Mutating a nanobody against the flagellar chaperone FliT

The target is FliT, the flagella biosynthesis chaperone for FliD, from an unclassified Shewanella.

Target sequence: MTSQQSALAQVNQDVAATLAALANTPSEDVNSDDLVSKLQELSLQRQNILDVLLADETLTDVSFWQEQWQLTQTFSQGAIEARDHRQSLLHAGRQTTRHINMYQSIDDNR

Starting nanobody, numbered sequentially rather than by an antibody scheme: DVQLQESGGGLVQAGGSLRLSCAASGSISNFLAMGWWRQAPGKEREFVARITSGGTTYLADSVKGRFTISIDSAENTLALQMNRLKPEDTAVYYCFALAENRYWGQGTQVTVSS

The predicted pose of the binder on its target:
Amino acid sequence: MTSQQSALAQVNQDVAATLAALANTPSEDVNSDDLVSKLQELSLQRQNILDVLLADETLTDVSFWQEQWQLTQTFSQGAIEARDHRQSLLHAGRQTTRHINMYQSIDDNR
Amino acid sequence: DVQLQESGGGLVQAGGSLRLSCAASGSISNFLAMGWWRQAPGKEREFVARITSGGTTYLADSVKGRFTISIDSAENTLALQMNRLKPEDTAVYYCFALAENRYWGQGTQVTVSS
């Protein structure tokens, strides 16, 4: 396993763990913002490693690429679900903030 | 079960341009990479260009500055813009996609006359 393949394996584990943590964060916890930022950083890192490996014409192992393709689909779906869950929580918080702002603010709140 | 269909090949004079297209049966946003290889008569198939799902492009040294690879998500197609064509660019051009397997098109002939 090359150093780039080892880095990919570690990033894959970190993405999976971060997605799992996001799925288990049910509230407007400050930690969910940190987890979203971490997921974004890991996703960029993962794509950069994949780009390097894709340029290597000697890496022809079918099972390796099948695994990465499957993980990409899984991570993309998990990220979509985490975004949608977070957006639902922000909508609930935004509604509460809007009612407070309507009573307390004259015209320029947000 | 990806099916790939190339189009846009043909005969062109040296210095001219062609645009190859590759239509895919599945969403190209789901692939790890797509690209083009070519094979001239009596030669081994050689790499031309690749674009990854992240949008990073790779081109063979022999075509850098002349060829551009791109994805049209709305049409679900891969394109290869070939400018300043030379007789040595004459080949059958193959579209490929990398998903759970490597998939190849049937090829399209490009012939550059002097």

All structures and binding effects here are computed estimates that experiments would have to confirm.

The first variant, with isoleucine in place of the binder's Thr52 and aspartate in place of its Leu98, shows a large loss of predicted affinity. Thr52, in CDR2, hydrogen-bonds to the target's Asp51 and rests against both that residue and Leu54. Leu98, in CDR3, lies against the target's Trp65. The variant cannot be placed reliably on FliT. Isoleucine lacks the hydroxyl and aspartate brings charge to a greasy contact, so either mutation could be responsible.

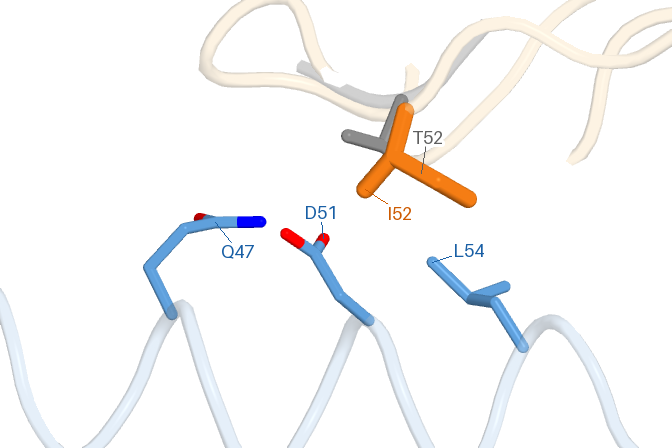
Isoleucine (orange) in place of Thr52 (gray), overlaid on the earlier pose, with target residues Gln47, Asp51 and Leu54 in blue. The close-ups each come from a single predicted structure, whose polar contacts are dashed; the text goes by what most predictions agree on, which may be fewer bonds.

With glutamine in place of Asn30 and alanine in place of Ser53, the starting binder's predicted affinity climbs. In CDR1, Asn30 hydrogen-bonds through its backbone to the target's Trp69 and Gln73, while Gln30 keeps only the Trp69 bond. In CDR2, serine and alanine both just graze the target's Gln47. These contacts do not explain the gain, and neither mutation can be credited alone. Both carry forward in the incumbent, the best design so far.

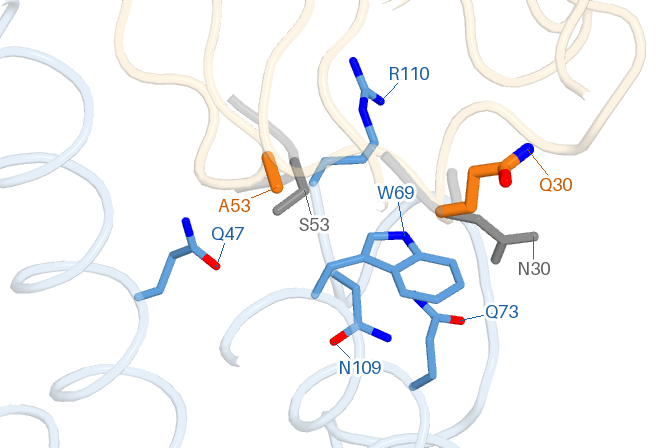
Glutamine in place of Asn30 and alanine in place of Ser53, with target residues Gln47, Trp69 and Gln73.

If leucine is introduced in place of the incumbent's Ser29, the prediction is weaker binding. This CDR1 serine only brushes the target's Asn109, yet the leucine variant has no dependable docking position. So faint a contact offers little explanation, and the serine stays.

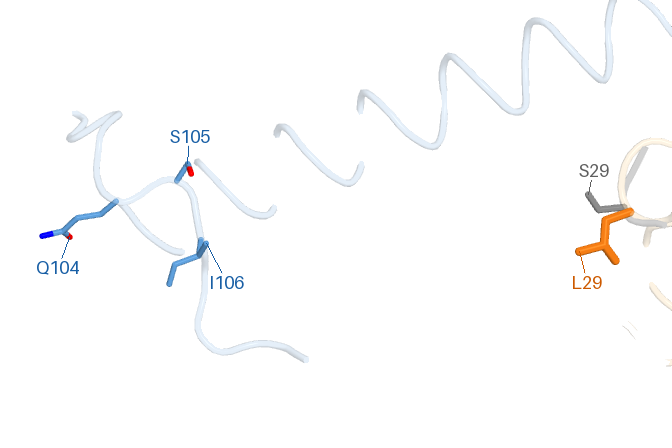
Leucine in place of Ser29, with target residues Gln104, Ser105 and Ile106.

Aspartate in place of the binder's Gly54, together with glutamate in place of its Arg102, is computed to be strongly unfavorable. Gly54 in CDR2 skims the target's Gln47 and Asp51, and Arg102 in CDR3 skims its Leu59, Thr60 and Trp65. Afterward, the complex is uncertain. Added negative charge may suit this acidic site poorly, but the round cannot separate the two mutations.

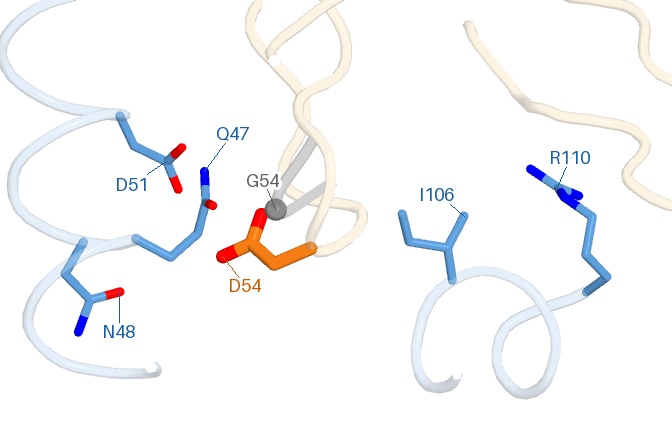
Aspartate in place of Gly54, with target residues Gln47, Asn48 and Asp51.

The model suggests that lysine in place of the binder's Tyr58 leaves affinity far lower than before. This CDR2 tyrosine hydrogen-bonds to the backbone of the target's Asp51 and leans on its Ala55. With lysine, no convincing arrangement emerges. A flexible, charged chain probably cannot replace a rigid ring that covers the helix while holding a hydroxyl in position.

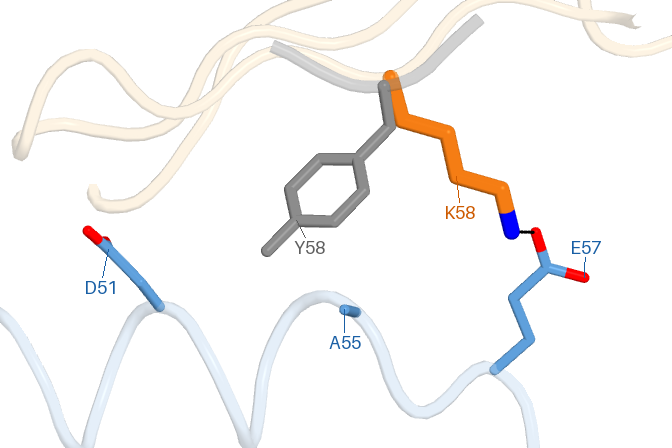
Lysine in place of Tyr58, with target residues Asp51, Ala55 and Glu57.

The variant with alanine in place of the binder's Gly54 takes a large loss in predicted affinity. Glycine's light contact with the target's Gln47 and Asp51 gives way to an uncertain placement of the whole nanobody. Since a neutral methyl group is enough to do this, CDR2 may need glycine's small size or its unusual backbone angles.

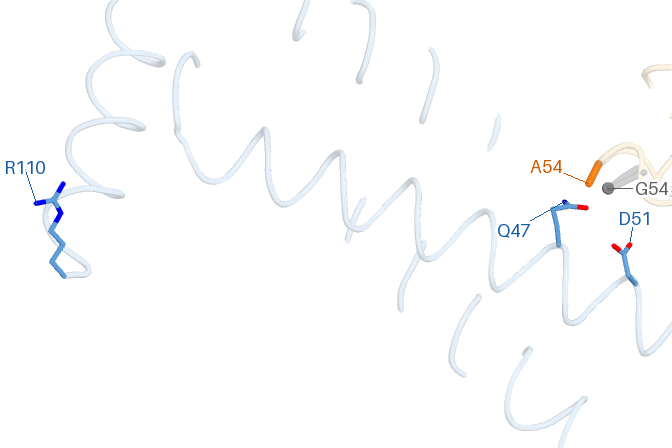
Alanine in place of Gly54, with target residues Gln47, Asp51 and Arg110.

Where phenylalanine stands in place of the binder's Leu98, modelled affinity falls steeply. Leucine fits against the target's Trp65, whereas the phenylalanine variant finds no reliable fit. Both side chains are hydrophobic, so shape is the likely issue: the larger, flat ring may not fit the space beside the tryptophan.

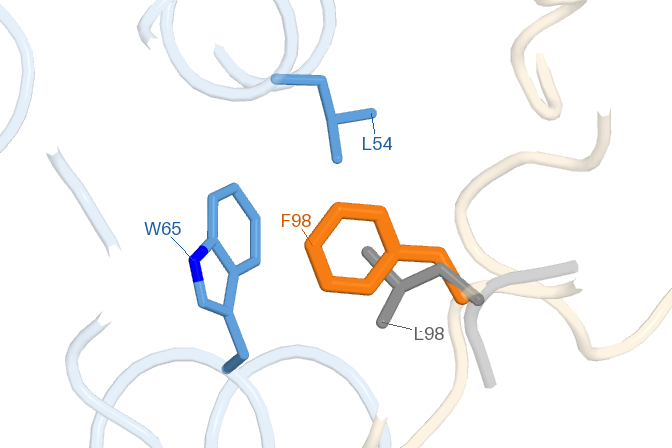
Phenylalanine in place of Leu98, with target residues Leu54 and Trp65.

If threonine goes in place of the binder's Ser27, binding is expected to suffer. This CDR1 serine has no lasting contact with FliT, yet the variant's position on the target becomes doubtful. The contacts leave this result unexplained.

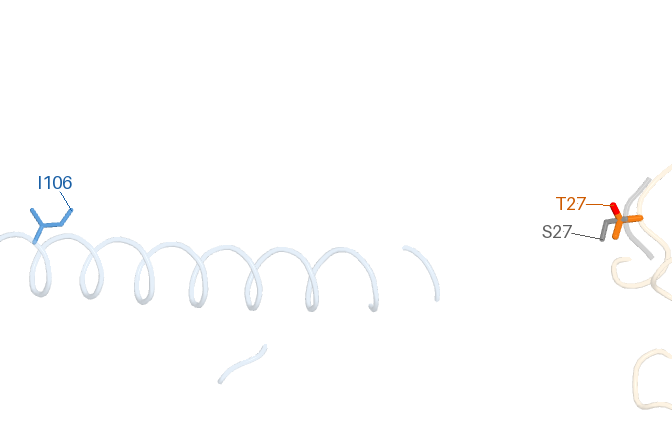
Threonine in place of Ser27, with target residue Ile106.

Aspartate in place of the binder's Thr52 is predicted to be highly unfavorable for binding. Threonine hydrogen-bonds to the target's Asp51 and nestles against it and Leu54, while the aspartate variant cannot be docked with confidence. Two neighboring carboxylates would probably repel each other, and aspartate also lacks threonine's methyl group for nonpolar contact.

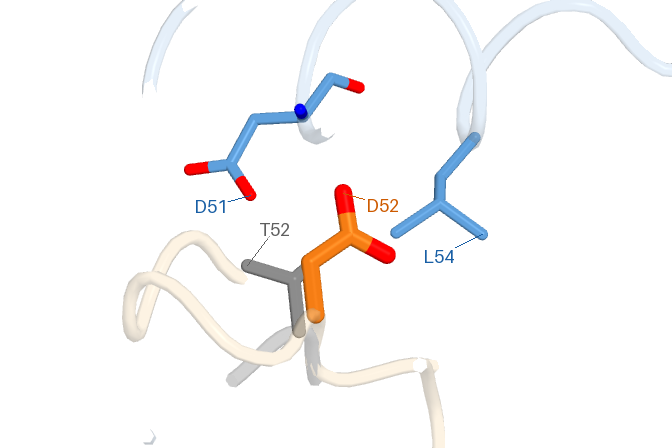
Aspartate in place of Thr52, overlaid on the earlier pose, with target residues Asp51 and Leu54.

The model suggests that proline in place of the binder's Glu100 lowers affinity. In CDR3, Glu100 lies against the target's Trp69 and hydrogen-bonds through its backbone to the target's Gln66. The variant docks differently, with proline meeting the target's Val62 instead. Proline has no backbone NH to donate and restricts a loop's shape, either of which could undo the original arrangement.

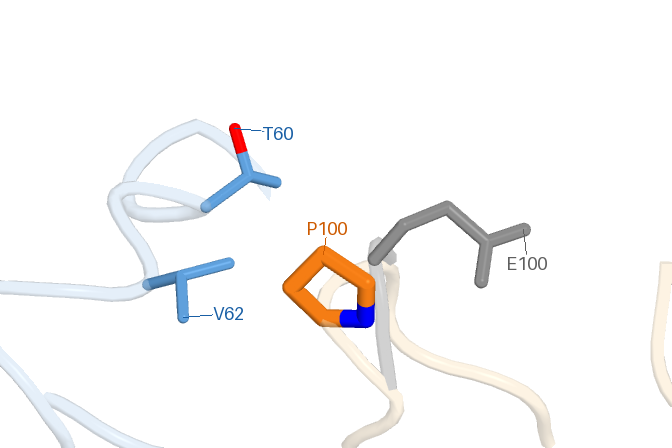
Proline in place of Glu100, with the old binder overlaid on the new pose beside target residues Thr60 and Val62.

The variant with glycine in place of the binder's Ala99 shows a large gain in predicted affinity. Alanine in CDR3 presses on the target's Trp69, which glycine hardly reaches. The nanobody shifts, bringing its Leu32 against the target's Thr72 and letting its Asn101 hydrogen-bond to the target's Gln66. Removing a methyl group seems to trade one local contact for a better fit nearby. Gly99 joins Gln30 and Ala53 in the new incumbent.

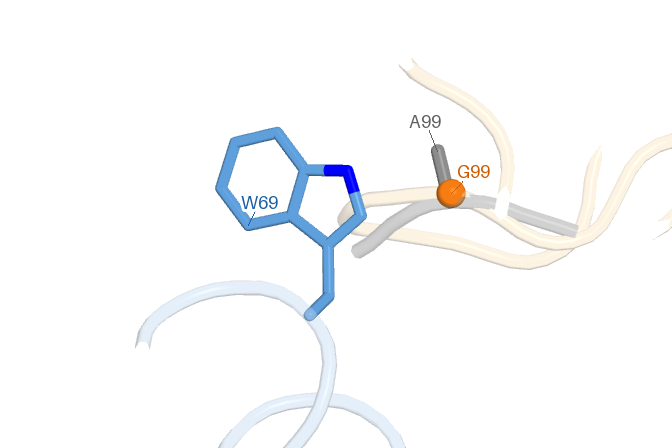
Glycine in place of Ala99, with target residue Trp69.

Where alanine is put in place of Gly54 on this new incumbent, predicted affinity drops sharply. This time alanine settles against the target's Gln47, whereas glycine only grazes that residue and Asp51. A closer contact is not necessarily a better one, and the repeated loss supports the idea that this loop needs glycine's compactness or backbone freedom.

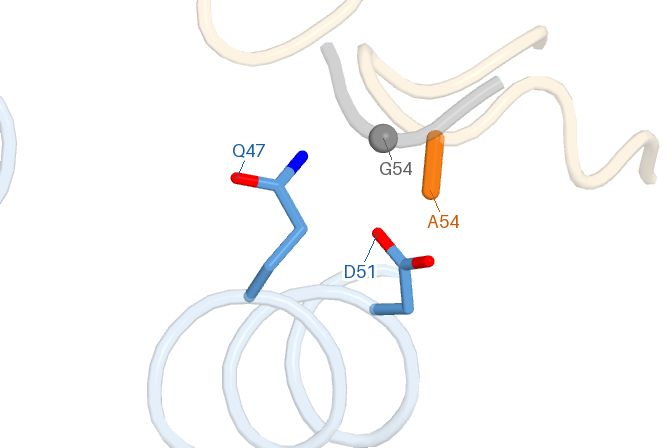
Alanine in place of Gly54, with target residues Gln47 and Asp51.

If methionine is introduced in place of the binder's Arg102, the computed verdict is improved binding. Arginine only skirts the target's Leu59, Thr60, Val62 and Trp65, while methionine sits against Leu59 and Val62. The binder's Arg50 also gains hydrogen bonds to the backbone of the target's Asp56 and Glu57, and packs against the latter. An uncharged, pliable side chain plausibly suits this nonpolar patch better. Met102 is carried forward.

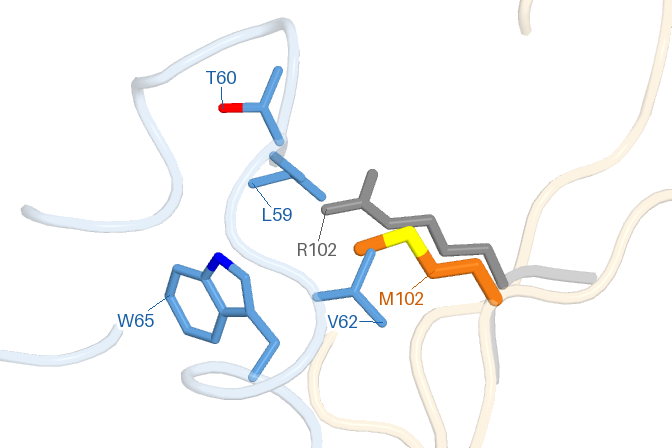
Methionine in place of Arg102, with target residues Leu59, Thr60, Val62 and Trp65.

Alanine in place of the incumbent's Gly99 is predicted to be unfavorable for binding. The reversal turns a faint touch on the target's Trp69 back into direct packing. As before, the methyl group appears to cost more in overall fit than that contact returns, so glycine stays.

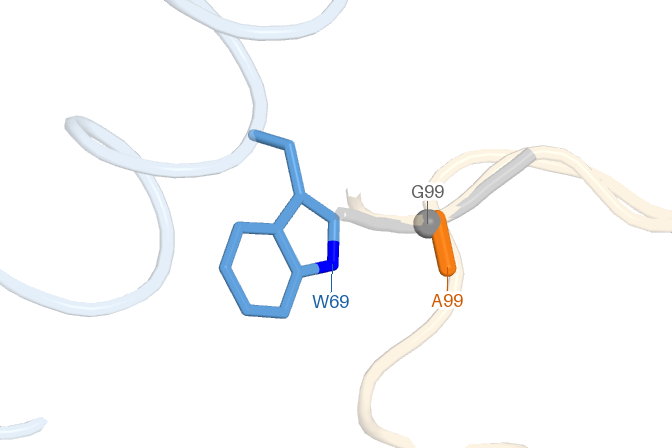
Alanine in place of Gly99, with target residue Trp69.

The model suggests that proline in place of the binder's Gly99 leaves affinity much lower. Glycine lies just within reach of the target's Trp69, and the proline variant has no trustworthy placement. Proline adds both bulk and rigidity at a point where CDR3 seems to benefit from having no side chain.

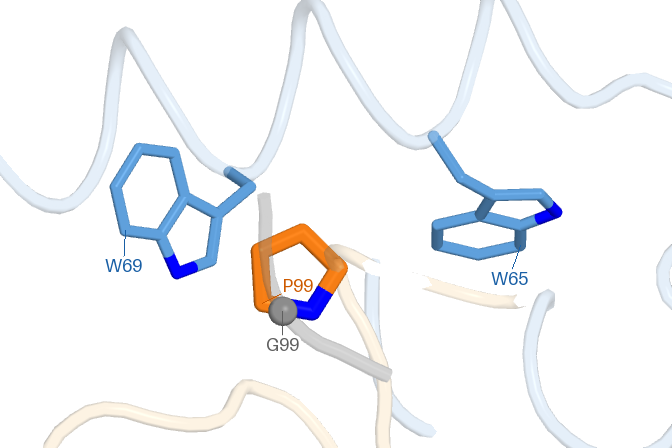
Proline in place of Gly99, overlaid on the earlier pose, with target residues Trp65 and Trp69.

A variant with arginine in place of the binder's Tyr58 and valine in place of its Gly99 suffers a large predicted loss of affinity. In the incumbent, tyrosine bonds to the backbone of the target's Asp51 and covers its Leu54 and Ala55, while glycine brushes its Trp69. The mutated complex is poorly defined. Either change could be at fault, as each resembles an earlier loss: a long positive side chain at 58, or extra bulk at 99.

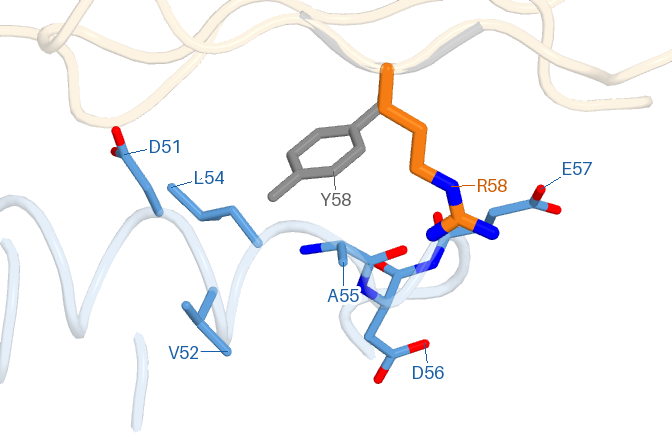
Arginine in place of Tyr58, overlaid on the earlier pose, with target residues including Asp51, Leu54 and Ala55.

With valine in place of Leu98 and methionine in place of Glu100, the binder's computed affinity plunges. Leucine meets the target's Trp65, and glutamate supplies packing against its Trp69 and a backbone bond to its Gln66. No clear binding mode survives. The shorter valine may fall short of the tryptophan, or methionine may disturb the loop, but neither is tested alone.

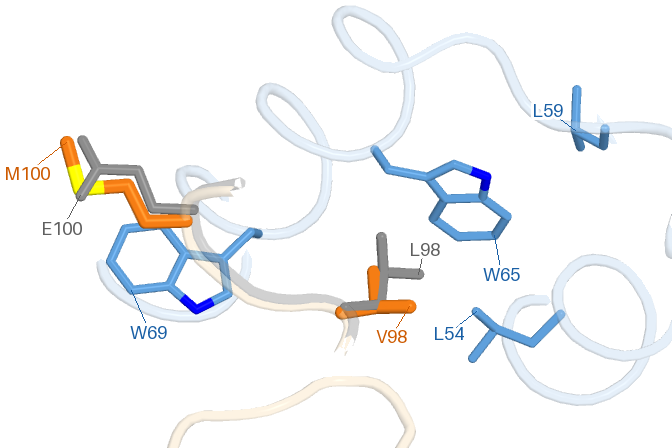
Valine in place of Leu98 and methionine in place of Glu100, with target residues Leu54, Leu59, Trp65 and Trp69.

If proline goes in place of the binder's Leu32, the forecast is severely impaired binding. This CDR1 leucine sits among Trp65, Gln68, Trp69 and Thr72 on a target helix, and the proline variant cannot be positioned with any certainty. Proline probably fills that space poorly and may also bend the loop.

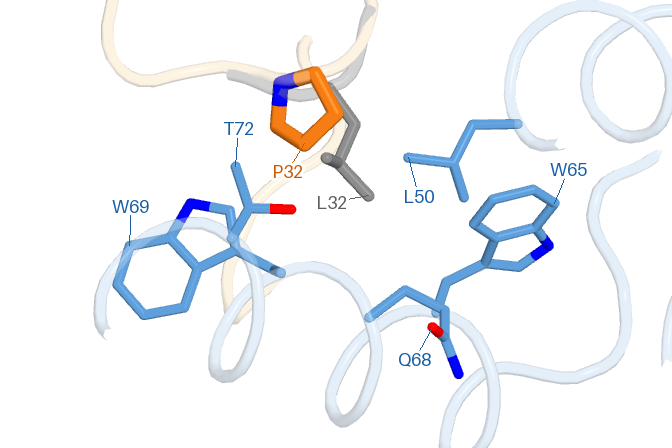
Proline in place of Leu32, overlaid on the earlier pose, with target residues Trp65, Gln68, Trp69 and Thr72.

The best design overall carries Gln30, Ala53, Gly99 and Met102. Its interface is modelled with confidence, and its predicted binding is far better than the starting nanobody's.

Final sequence: DVQLQESGGGLVQAGGSLRLSCAASGSISQFLAMGWWRQAPGKEREFVARITAGGTTYLADSVKGRFTISIDSAENTLALQMNRLKPEDTAVYYCFALGENMYWGQGTQVTVSS

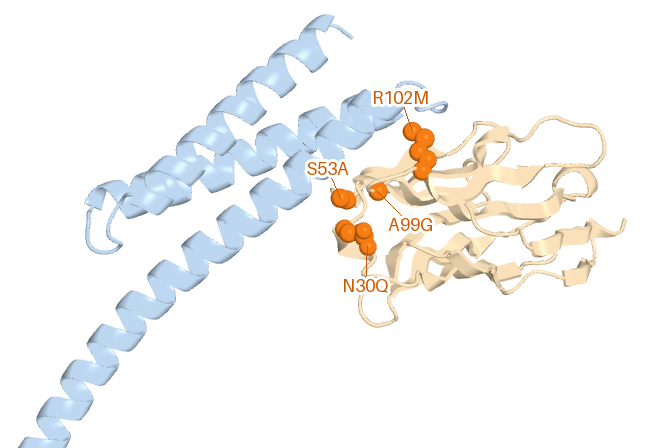
The final complex, with FliT pale blue, the nanobody pale orange and side chains that differ from the start as orange spheres.

The predictions favor a binder that engages two FliT helices and the loop between them. Around the target's Trp65 and Trp69, they favor leucines at binder positions 32 and 98 and glycine at 99, supported by hydrogen bonds from Asn101 and the backbones of Gln30 and Glu100. Around the target's Asp51 and Leu54, they favor side chains that combine a hydroxyl with packing surface, namely the binder's Thr52, Thr56 and Tyr58, alongside its small Ala33 and Gly54. The target's loop is held by the binder's Arg50, Trp37, Phe47 and Phe96, while nonpolar methionine at binder position 102 suits the target's Leu59 and Val62.

In the binder, the predictions argue against adding a side chain at 54 or 99, aspartate at 52, lysine at 58, phenylalanine at 98, and proline at 32, 99 or 100. They also favor keeping Ser27 and Ser29, even though those residues have little contact with the target.